A minibinder against the probable glutamine deamidase CheD

We start with a 63-residue minibinder whose two helices and tail lie against CheD, a probable chemoreceptor glutamine deamidase from the Telluria group.

Target sequence: MSDAKPIDIFLMPGDYFVGDERYRVRTLLGSCVSITLWHPALRIGAMSHFLLPGHGRRKNDRPADKPGMYGVDAMELMIEGMARHGVPLMQCQGKIFGGGAMFPRSEKVRDIGTQNGDCARSMLQQYGIHVVSESLYGEGHRQLIFTIRNGEVLSRQVPPDSAQERWSNAGRRAKA

Starting design: SNEILEKALEELEKLIKRVKNKPGDIDPDDKEFIMEQLEQHKKQLKELIKDEKDDPSDFTRVP

The predicted pose of the binder on its target:
Amino acid sequence: MSDAKPIDIFLMPGDYFVGDERYRVRTLLGSCVSITLWHPALRIGAMSHFLLPGHGRRKNDRPADKPGMYGVDAMELMIEGMARHGVPLMQCQGKIFGGGAMFPRSEKVRDIGTQNGDCARSMLQQYGIHVVSESLYGEGHRQLIFTIRNGEVLSRQVPPDSAQERWSNAGRRAKA
Amino acid sequence: SNEILEKALEELEKLIKRVKNKPGDIDPDDKEFIMEQLEQHKKQLKELIKDEKDDPSDFTRVP
Repeated sequence: MSDAKPIDIFLMPGDYFVGDERYRVRTLLGSCVSITLWHPALRIGAMSHFLLPGHGRRKNDRPADKPGMYGVDAMELMIEGMARHGVPLMQCQGKIFGGGAMFPRSEKVRDIGTQNGDCARSMLQQYGIHVVSESLYGEGHRQLIFTIRNGEVLSRQVPPDSAQERWSNAGRRAKA
Repeated sequence: SNEILEKALEELEKLIKRVKNKPGDIDPDDKEFIMEQLEQHKKQLKELIKDEKDDPSDFTRVP
């Protein structure tokens, strides 16, 4: 029973997912950020992939077909989904990933990755959700695999270009 | 394995078209940046499909 092959989901930019132990969720991050939520006893989890922290100038402008483009909206959607599954959020483990620096880049693009990471920390604190780990910032892309059955998140960094590699490999933890 | 990534690429291409043609409630100041990020995501997904993929030993657990 519990050894059944998981159902694979690829999480697109601007999407979120909420589901039970049957699911395994993959995504690919650059400057975008994913938040994972996981309840150890219920084995229910959520994952987001947002591109920008919050609303710029218009707070009611949520994209209809990709409502999780903005971190504030993605967080609300995950919270609502977890509530529908009867999950008490204060019993969840939170993890934060992404916010990487993409080459070749301006200082403004690097700031967005930092802003996304900072946004994720702030939102989880606001909801009282325990952050048990972070894998933020650095250079290049990350692949993530979130296995909801056991709450495990696996990460692999994808080099930006094999001919130009300048990877910072400081243990996958970014320092702000 | 490749099937999930190729399906993801198809969906990403549809997303790029929708954002370009029907930006909806996306803040106009954010549209160009969002499009740039989606195009970069597409490029990286294509490279992932080309590479030797899904070797579990290349992944590390985030504690």

The binder's first helix rests on the target's Phe10 and Met12. Its second runs from the target's Leu52 and Met69 past Ser31 to Leu28 and His141, and its tail pairs with the target strand around Ser155. These structures, and every verdict on whether a change helps, hurts or preserves binding, are computed rather than measured. Mutations are always in the binder, and the starting design is our first running best.

We begin with Leu12→Met, Gln37→Arg and Pro63→Phe. On the target, Leu12 touches Met12 and Pro13, Gln37 hydrogen-bonds to Ser31, and the backbone of Pro63 bonds to Ser133. Predicted engagement is comparable to the running best. Arg37 trades its hydrogen bond for contact with target Val109, while the other positions keep their partners. We keep the starting design.

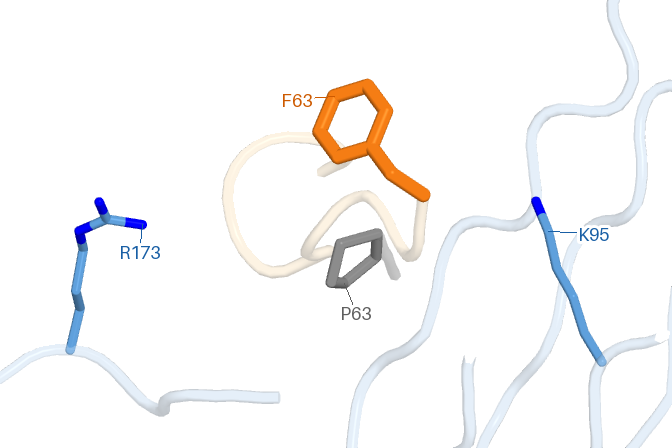
Pro63→Phe with target Lys95 and Arg173; in close-ups, old side chains are gray, new ones orange and target residues blue. The close-ups each come from a single predicted structure, whose polar contacts are dashed; only those that persist from model to model count as bonds in the text.

Next come Ile4→Val, Arg61→Glu and Val62→Asn. Ile4 meets target Asp8, Arg61 forms a salt bridge with target Glu152, and Val62 lies against target Phe97. Under these mutations, predicted affinity does not move. Val4 makes only glancing contact, and Glu61 faces a like charge, but Asn62 adds hydrogen bonds to the target strand. Gains and losses may cancel.

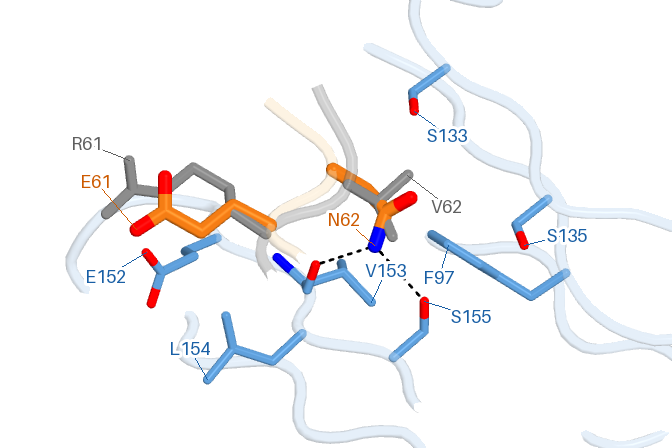
Val62→Asn and Arg61→Glu with target Phe97, Glu152, Val153 and Ser155.

Now take Ile4→Met, His41→Gln and Arg61→Leu. Ile4 and Arg61 sit as before, while His41, in the second helix, touches target Phe10, Pro13 and Leu28. Relative to the running best, this design is predicted to favor complex formation. Met4 reaches across target Asp8, Ile9 and Phe10. Gln41 keeps the hydrogen bond to the backbone of target Leu28, and Leu61 stays against target Glu152 and Leu154 without a salt bridge. Wider nonpolar contact may help, though no mutation can be credited alone. All three carry forward into the new running best.

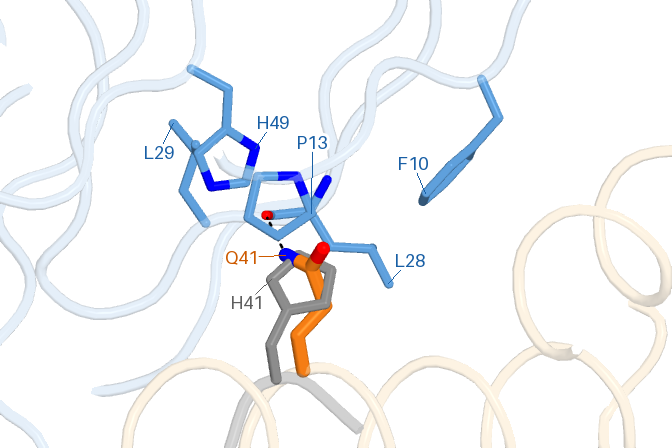
His41→Gln with target Phe10, Pro13 and Leu28.

Then we try Leu12→Val, Asp25→Gly and Phe59→Pro. Leu12 touches target Met12, Asp25 in the connecting loop touches target Pro63, and Phe59 in the tail covers target Gln143, Ile145 and Leu154 through Arg156. This variant's predicted affinity matches the running best. The pose shifts, Pro59 loses its contacts, and binder Asp58 leaves target Arg156. New bonds from binder Gly25 to target Arg57 and binder Glu52 to target Arg26 may compensate.

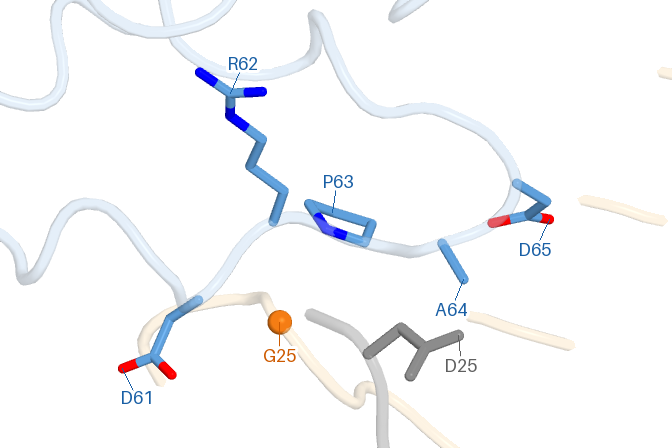
Asp25→Gly with the target loop from Asp61 to Asp65.

Consider Asp25→Glu, Leu38→Trp and Gln44→Ser. On the target, Asp25 meets Pro63, Leu38 meets Pro13, and Gln44 hydrogen-bonds to His141. Following these mutations, the modelled complex shows unchanged binding. Glu25 keeps its partner, and Trp38 adds target Met69 and a hydrogen bond to the backbone of target Pro13, perhaps offsetting the short Ser44, which only grazes the surface.

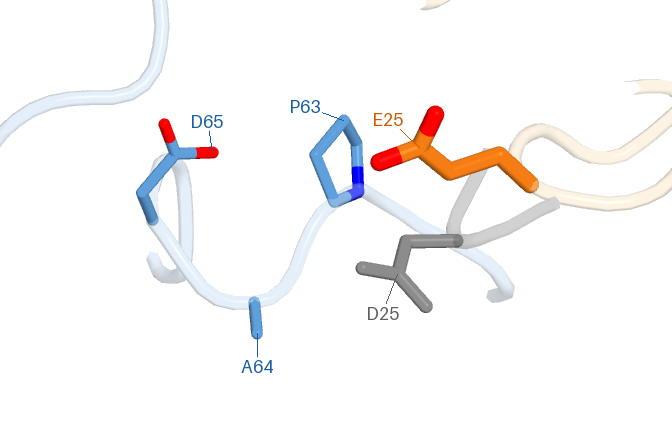
Asp25→Glu with target Pro63, Ala64 and Asp65.

Asp25→Tyr and Gln44→Tyr revisit the positions facing target Pro63 and His141, alongside Thr60→Asn, where the backbone pairs with target Ser155. Computed engagement is comparable to the running best. Tyr25 hydrogen-bonds to target Asp65, and Tyr44 lies against target Met102 and His141. Asn60 preserves the pairing, as we would expect of a main-chain bond.

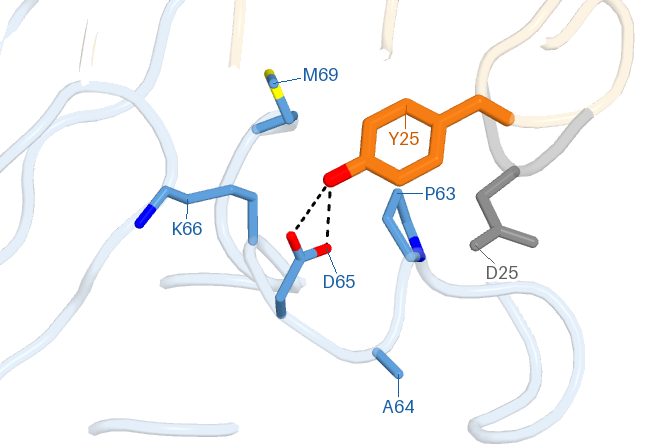
Asp25→Tyr with target Pro63, Asp65 and Lys66.

Along the second helix, we have Glu36→Lys, Gln37→Trp and Leu48→Ala. Glu36 has no lasting partner, Gln37 bonds to target Ser31, and Leu48 rests on target Leu28. Under this set, predicted affinity moves downward. Lys36 reaches target Phe103, and Trp37 spreads over target Leu51, Leu52 and Ile112 without the hydrogen bond. Binder Phe33 loses target Leu52, and Ala48 no longer reaches target Leu28. Either loss of hydrophobic contact could be responsible. The running best stands.

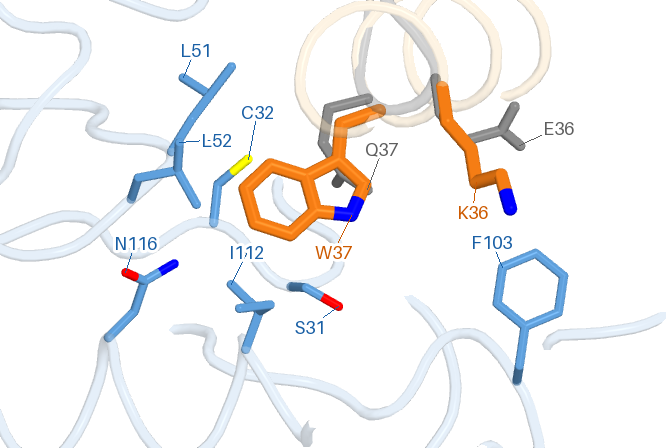
Gln37→Trp and Glu36→Lys with target Ser31, Leu51, Leu52, Phe103 and Ile112.

We turn to Glu11→Tyr, Glu32→Gly and Glu47→Phe. Glu11 brushes target Met12, Glu32 makes no regular contact, and Glu47 sits near the like charge of target Asp161. Relative to the running best, the model disfavors complex formation. Tyr11 settles on target Met12 and Phe47 on target Pro159 and Gln164, while binder Gln44 loses its bond to target His141. The contacts explain little here, though glycine may destabilize the second helix.

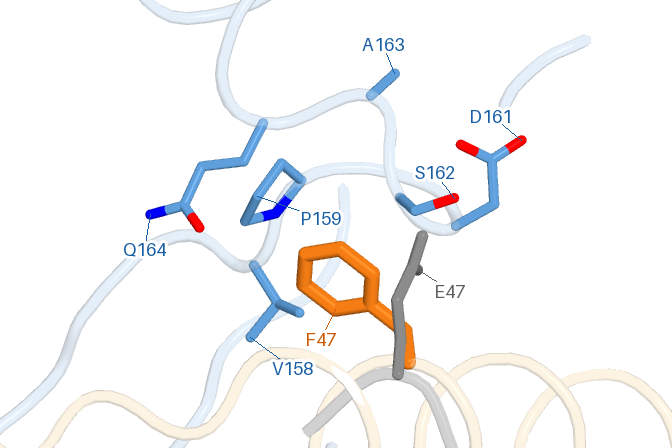
Glu47→Phe with target Pro159, Asp161 and Gln164.

Another design combines Ala8→Leu, Asp58→Tyr and Phe59→Val. Ala8 sits against target Phe10, Asp58 forms a salt bridge with target Arg156, and Phe59 covers the neighboring strands. This variant's predicted affinity is decreased relative to the running best. Tyr58 and Val59 largely let go. Leu8 touches target Phe10 and Met12, but binder Met4 and Leu5 lose contacts. Since the Pro59 design tolerated similar tail losses, crowding of the first helix may contribute.

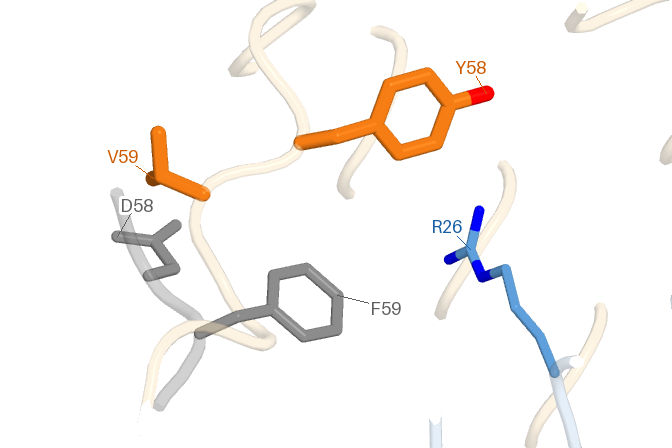
Phe59→Val and Asp58→Tyr with target Arg26, the old binder laid onto the new pose.

Now for Glu32→Ile, Phe33→Tyr and Gln40→Met. Glu32 has no steady partner, Phe33 lies on target Leu52 and Ile112, and Gln40 skims target Met102 and His141. Following these mutations, the complex shows unchanged binding in the prediction. Ile32 stays free, Tyr33 keeps both partners and bonds to target Ser31, and Met40 meets target Met102 and Phe103. The extra contacts bring no evident gain.

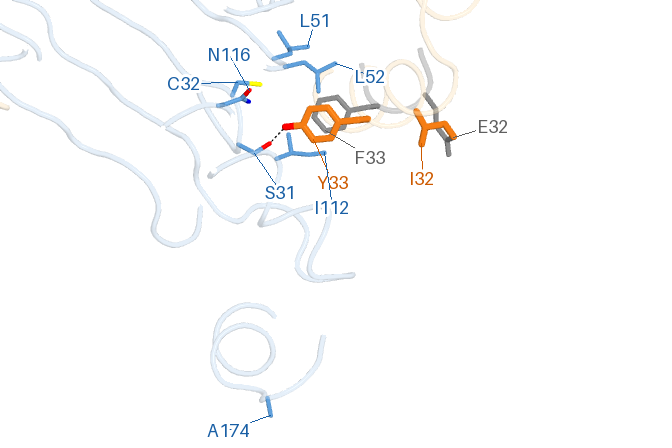
Phe33→Tyr and Glu32→Ile with target Ser31, Leu52 and Ile112.

Next we make Ile26→Gln, Asp29→Glu and Phe59→His. Loop residue Ile26 grazes target Met69 and Tyr70, Asp29 has no stable contact, and Phe59 occupies its patch by target Ile145. Predicted engagement is comparable to the running best. Gln26 and Glu29 touch the target only lightly. His59 retains all of phenylalanine's partners, probably because it too is a flat ring.

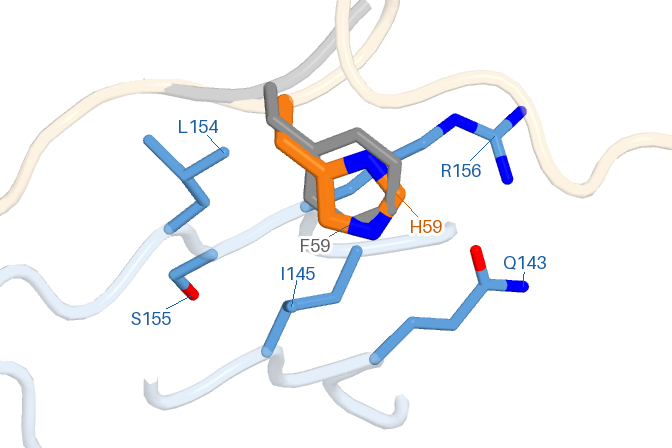
Phe59→His with target Gln143, Ile145, Leu154, Ser155 and Arg156.

Then come Leu15→Val, Phe33→Leu and Ile34→Asn. On the target, Leu15 touches Lys66, Phe33 touches Leu52 and Ile112, and Ile34 nestles among Leu51, Leu52 and Met69. Under these changes, computed affinity moves downward. Val15 and Leu33 keep their partners, but Asn34 holds only target Leu51. A polar amide on this hydrophobic patch is the likeliest cause, although it is not tested alone.

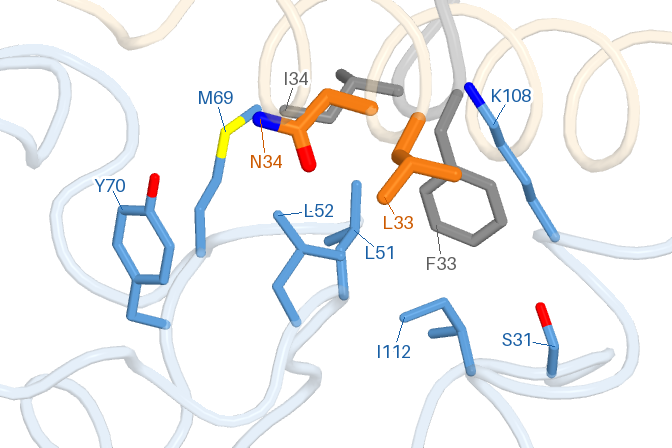
Phe33→Leu and Ile34→Asn with target Leu51, Leu52, Met69 and Ile112.

Ile34→Phe changes the residue on that same patch, together with Lys53→Glu and Asp58→Trp. Lys53 brushes target Arg156, with which Asp58 forms its salt bridge. Relative to the running best, complex formation is predicted to be unaffected. Phe34 keeps isoleucine's partners and adds target Tyr70, consistent with a preference for hydrophobic side chains. Glu53 makes no lasting contact, and Trp58 leans on target Arg156, so that salt bridge looks replaceable.

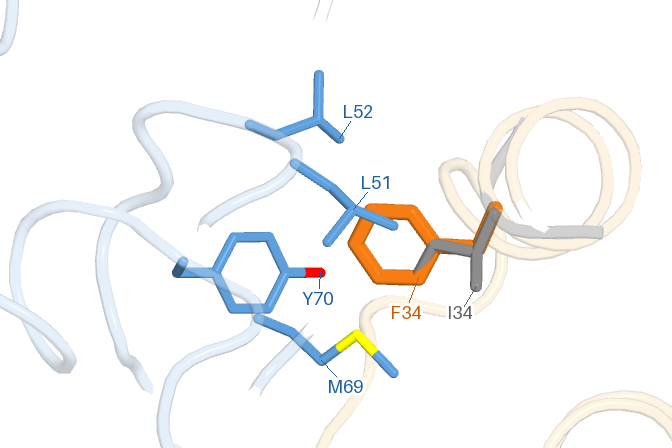
Ile34→Phe with target Leu51, Leu52, Met69 and Tyr70.

We move to Leu12→Ser, Ile26→Gln and Lys53→Phe. Leu12 rests on target Met12, while Ile26 grazes target Met69 and Tyr70, and Lys53 grazes target Arg156. The variant's modelled affinity matches the running best. Ser12 nearly loses its partner, Gln26 skims the target loop around Asn60, and Phe53 finds nothing steady. These positions probably contribute little.

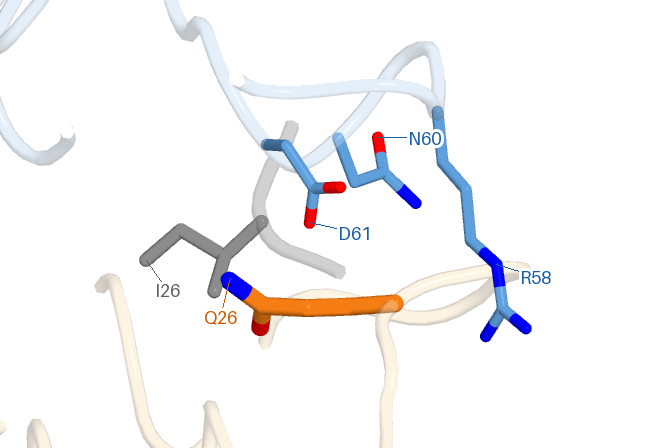
Ile26→Gln with target Arg58, Asn60 and Asp61, the old binder laid onto the new pose.

Take Gln37→Ser, Gln40→Glu and Gln44→Ile. Gln37 and Gln44 hydrogen-bond to target Ser31 and His141 respectively, and Gln40 lies lightly against target Met102. Following these mutations, predicted binding is unchanged. Ser37 touches target Leu51, Glu40 meets target Met102, and Ile44 spans target Leu28, Met102 and His141. The added packing may balance the lost hydrogen bonds.

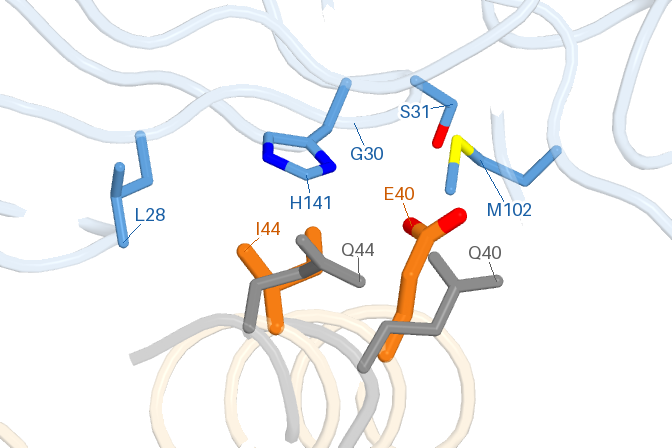
Gln44→Ile and Gln40→Glu with target Leu28, Met102 and His141.

Gln37→Tyr and Gln40→Ala again alter the residues by target Ser31 and Met102, joined by Leu61→Lys beside target Glu152 and Leu154. Computed engagement is comparable to the running best. Tyr37 reaches widely, hydrogen-bonding to target His49 and the backbone of target Gly30. Ala40 makes only faint contact, and Lys61 restores the salt bridge to target Glu152. Losses elsewhere, including binder Gln44's bond to target His141, may cancel these gains.

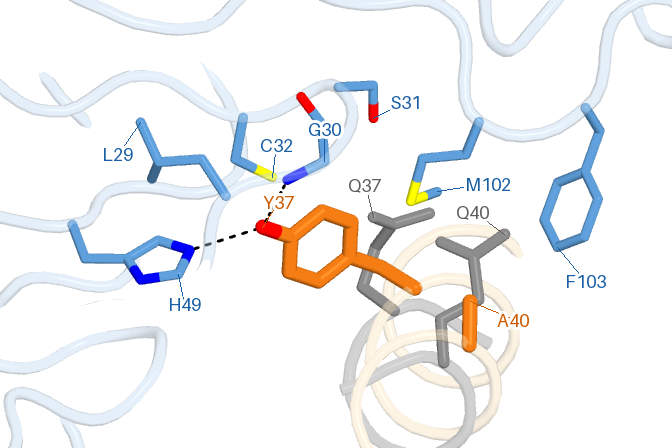
Gln37→Tyr and Gln40→Ala with target Gly30, Ser31, His49 and Met102.

Now consider Lys43→Ala, Gln44→Ile and Leu48→Val. Lys43 has no regular partner, Gln44 bonds to target His141, and Leu48 rests on target Leu28. Relative to the running best, the prediction favors complex formation. Ala43 remains free, Ile44 again spans target Leu28, Met102 and His141, and Val48 keeps target Leu28. Binder Gln37 gains a hydrogen bond to the backbone of target Leu51. The helix may seat better on this largely nonpolar surface, but Ile44 brought no net gain with Ser37 and Glu40, so the credit belongs to the combination. All three carry forward into the new running best.

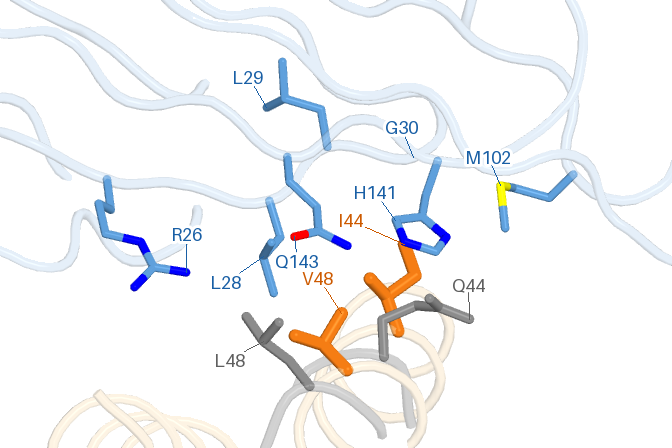
Gln44→Ile and Leu48→Val with target Leu28, Met102 and His141.

On that background we try Glu11→Gln, Arg18→Gln and Pro63→Ala. Glu11 touches target Met12, Arg18 forms a salt bridge with target Asp65, and the backbone of Pro63 bonds to target Ser133. This variant's predicted affinity matches the running best. Gln11 keeps its partner, Gln18 substitutes a hydrogen bond for the salt bridge, and Ala63 loosens its hold. Neither that charge pair nor the terminal bond appears essential.

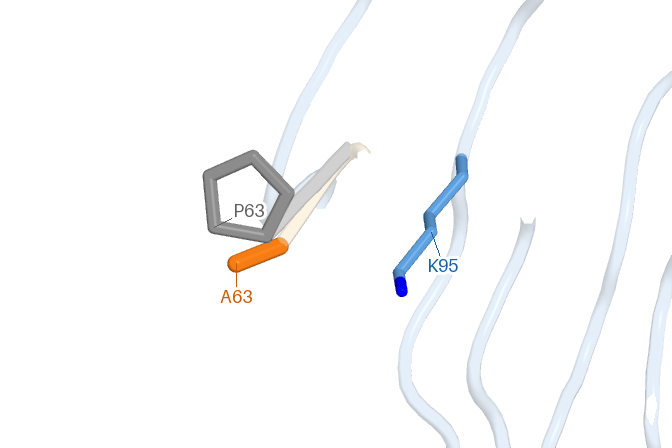
Pro63→Ala with target Lys95.

The best design overall therefore carries Ile4→Met, His41→Gln, Lys43→Ala, Gln44→Ile, Leu48→Val and Arg61→Leu. It is predicted to bind better than the starting design, with a confidently modelled interface.

Final design: SNEMLEKALEELEKLIKRVKNKPGDIDPDDKEFIMEQLEQQKAILKEVIKDEKDDPSDFTLVP

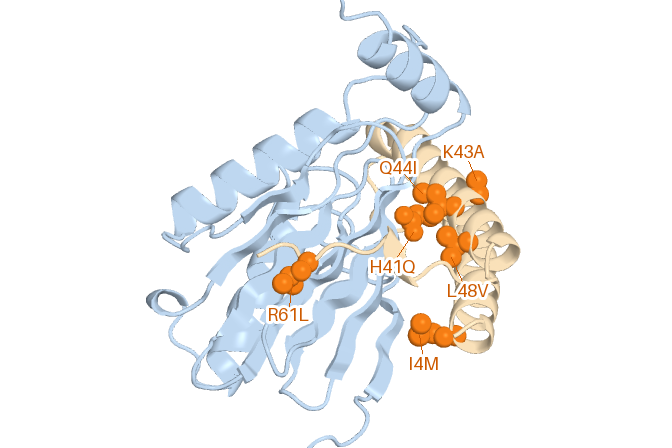
The whole final complex, with the target pale blue, the binder pale orange and side chains that differ from the start as orange spheres.

So what does CheD want from a binder? The predictions favor a second helix with hydrophobic contacts at both ends: an aromatic at 33 and isoleucine or phenylalanine at 34 around target Leu52, and isoleucine at 44 with valine at 48 over target Leu28. Between them, glutamines at 37 and 41 supply hydrogen bonds, although 37 tolerates several substitutes. On the first helix, the favored arrangement is methionine at 4 and a small residue at 8 against target Phe10. The tail pairs through its backbone at 60 and 62, and a ring at 59 preserves its contacts, though it is not indispensable.

The predictions argue for avoiding a polar residue at 34, alanine at 48, glycine within the second helix and extra bulk at 8, with the caution that each appeared alongside other mutations. They also give little reason to chase salt bridges or large aromatics at the edges, where added contacts repeatedly leave predicted binding no better.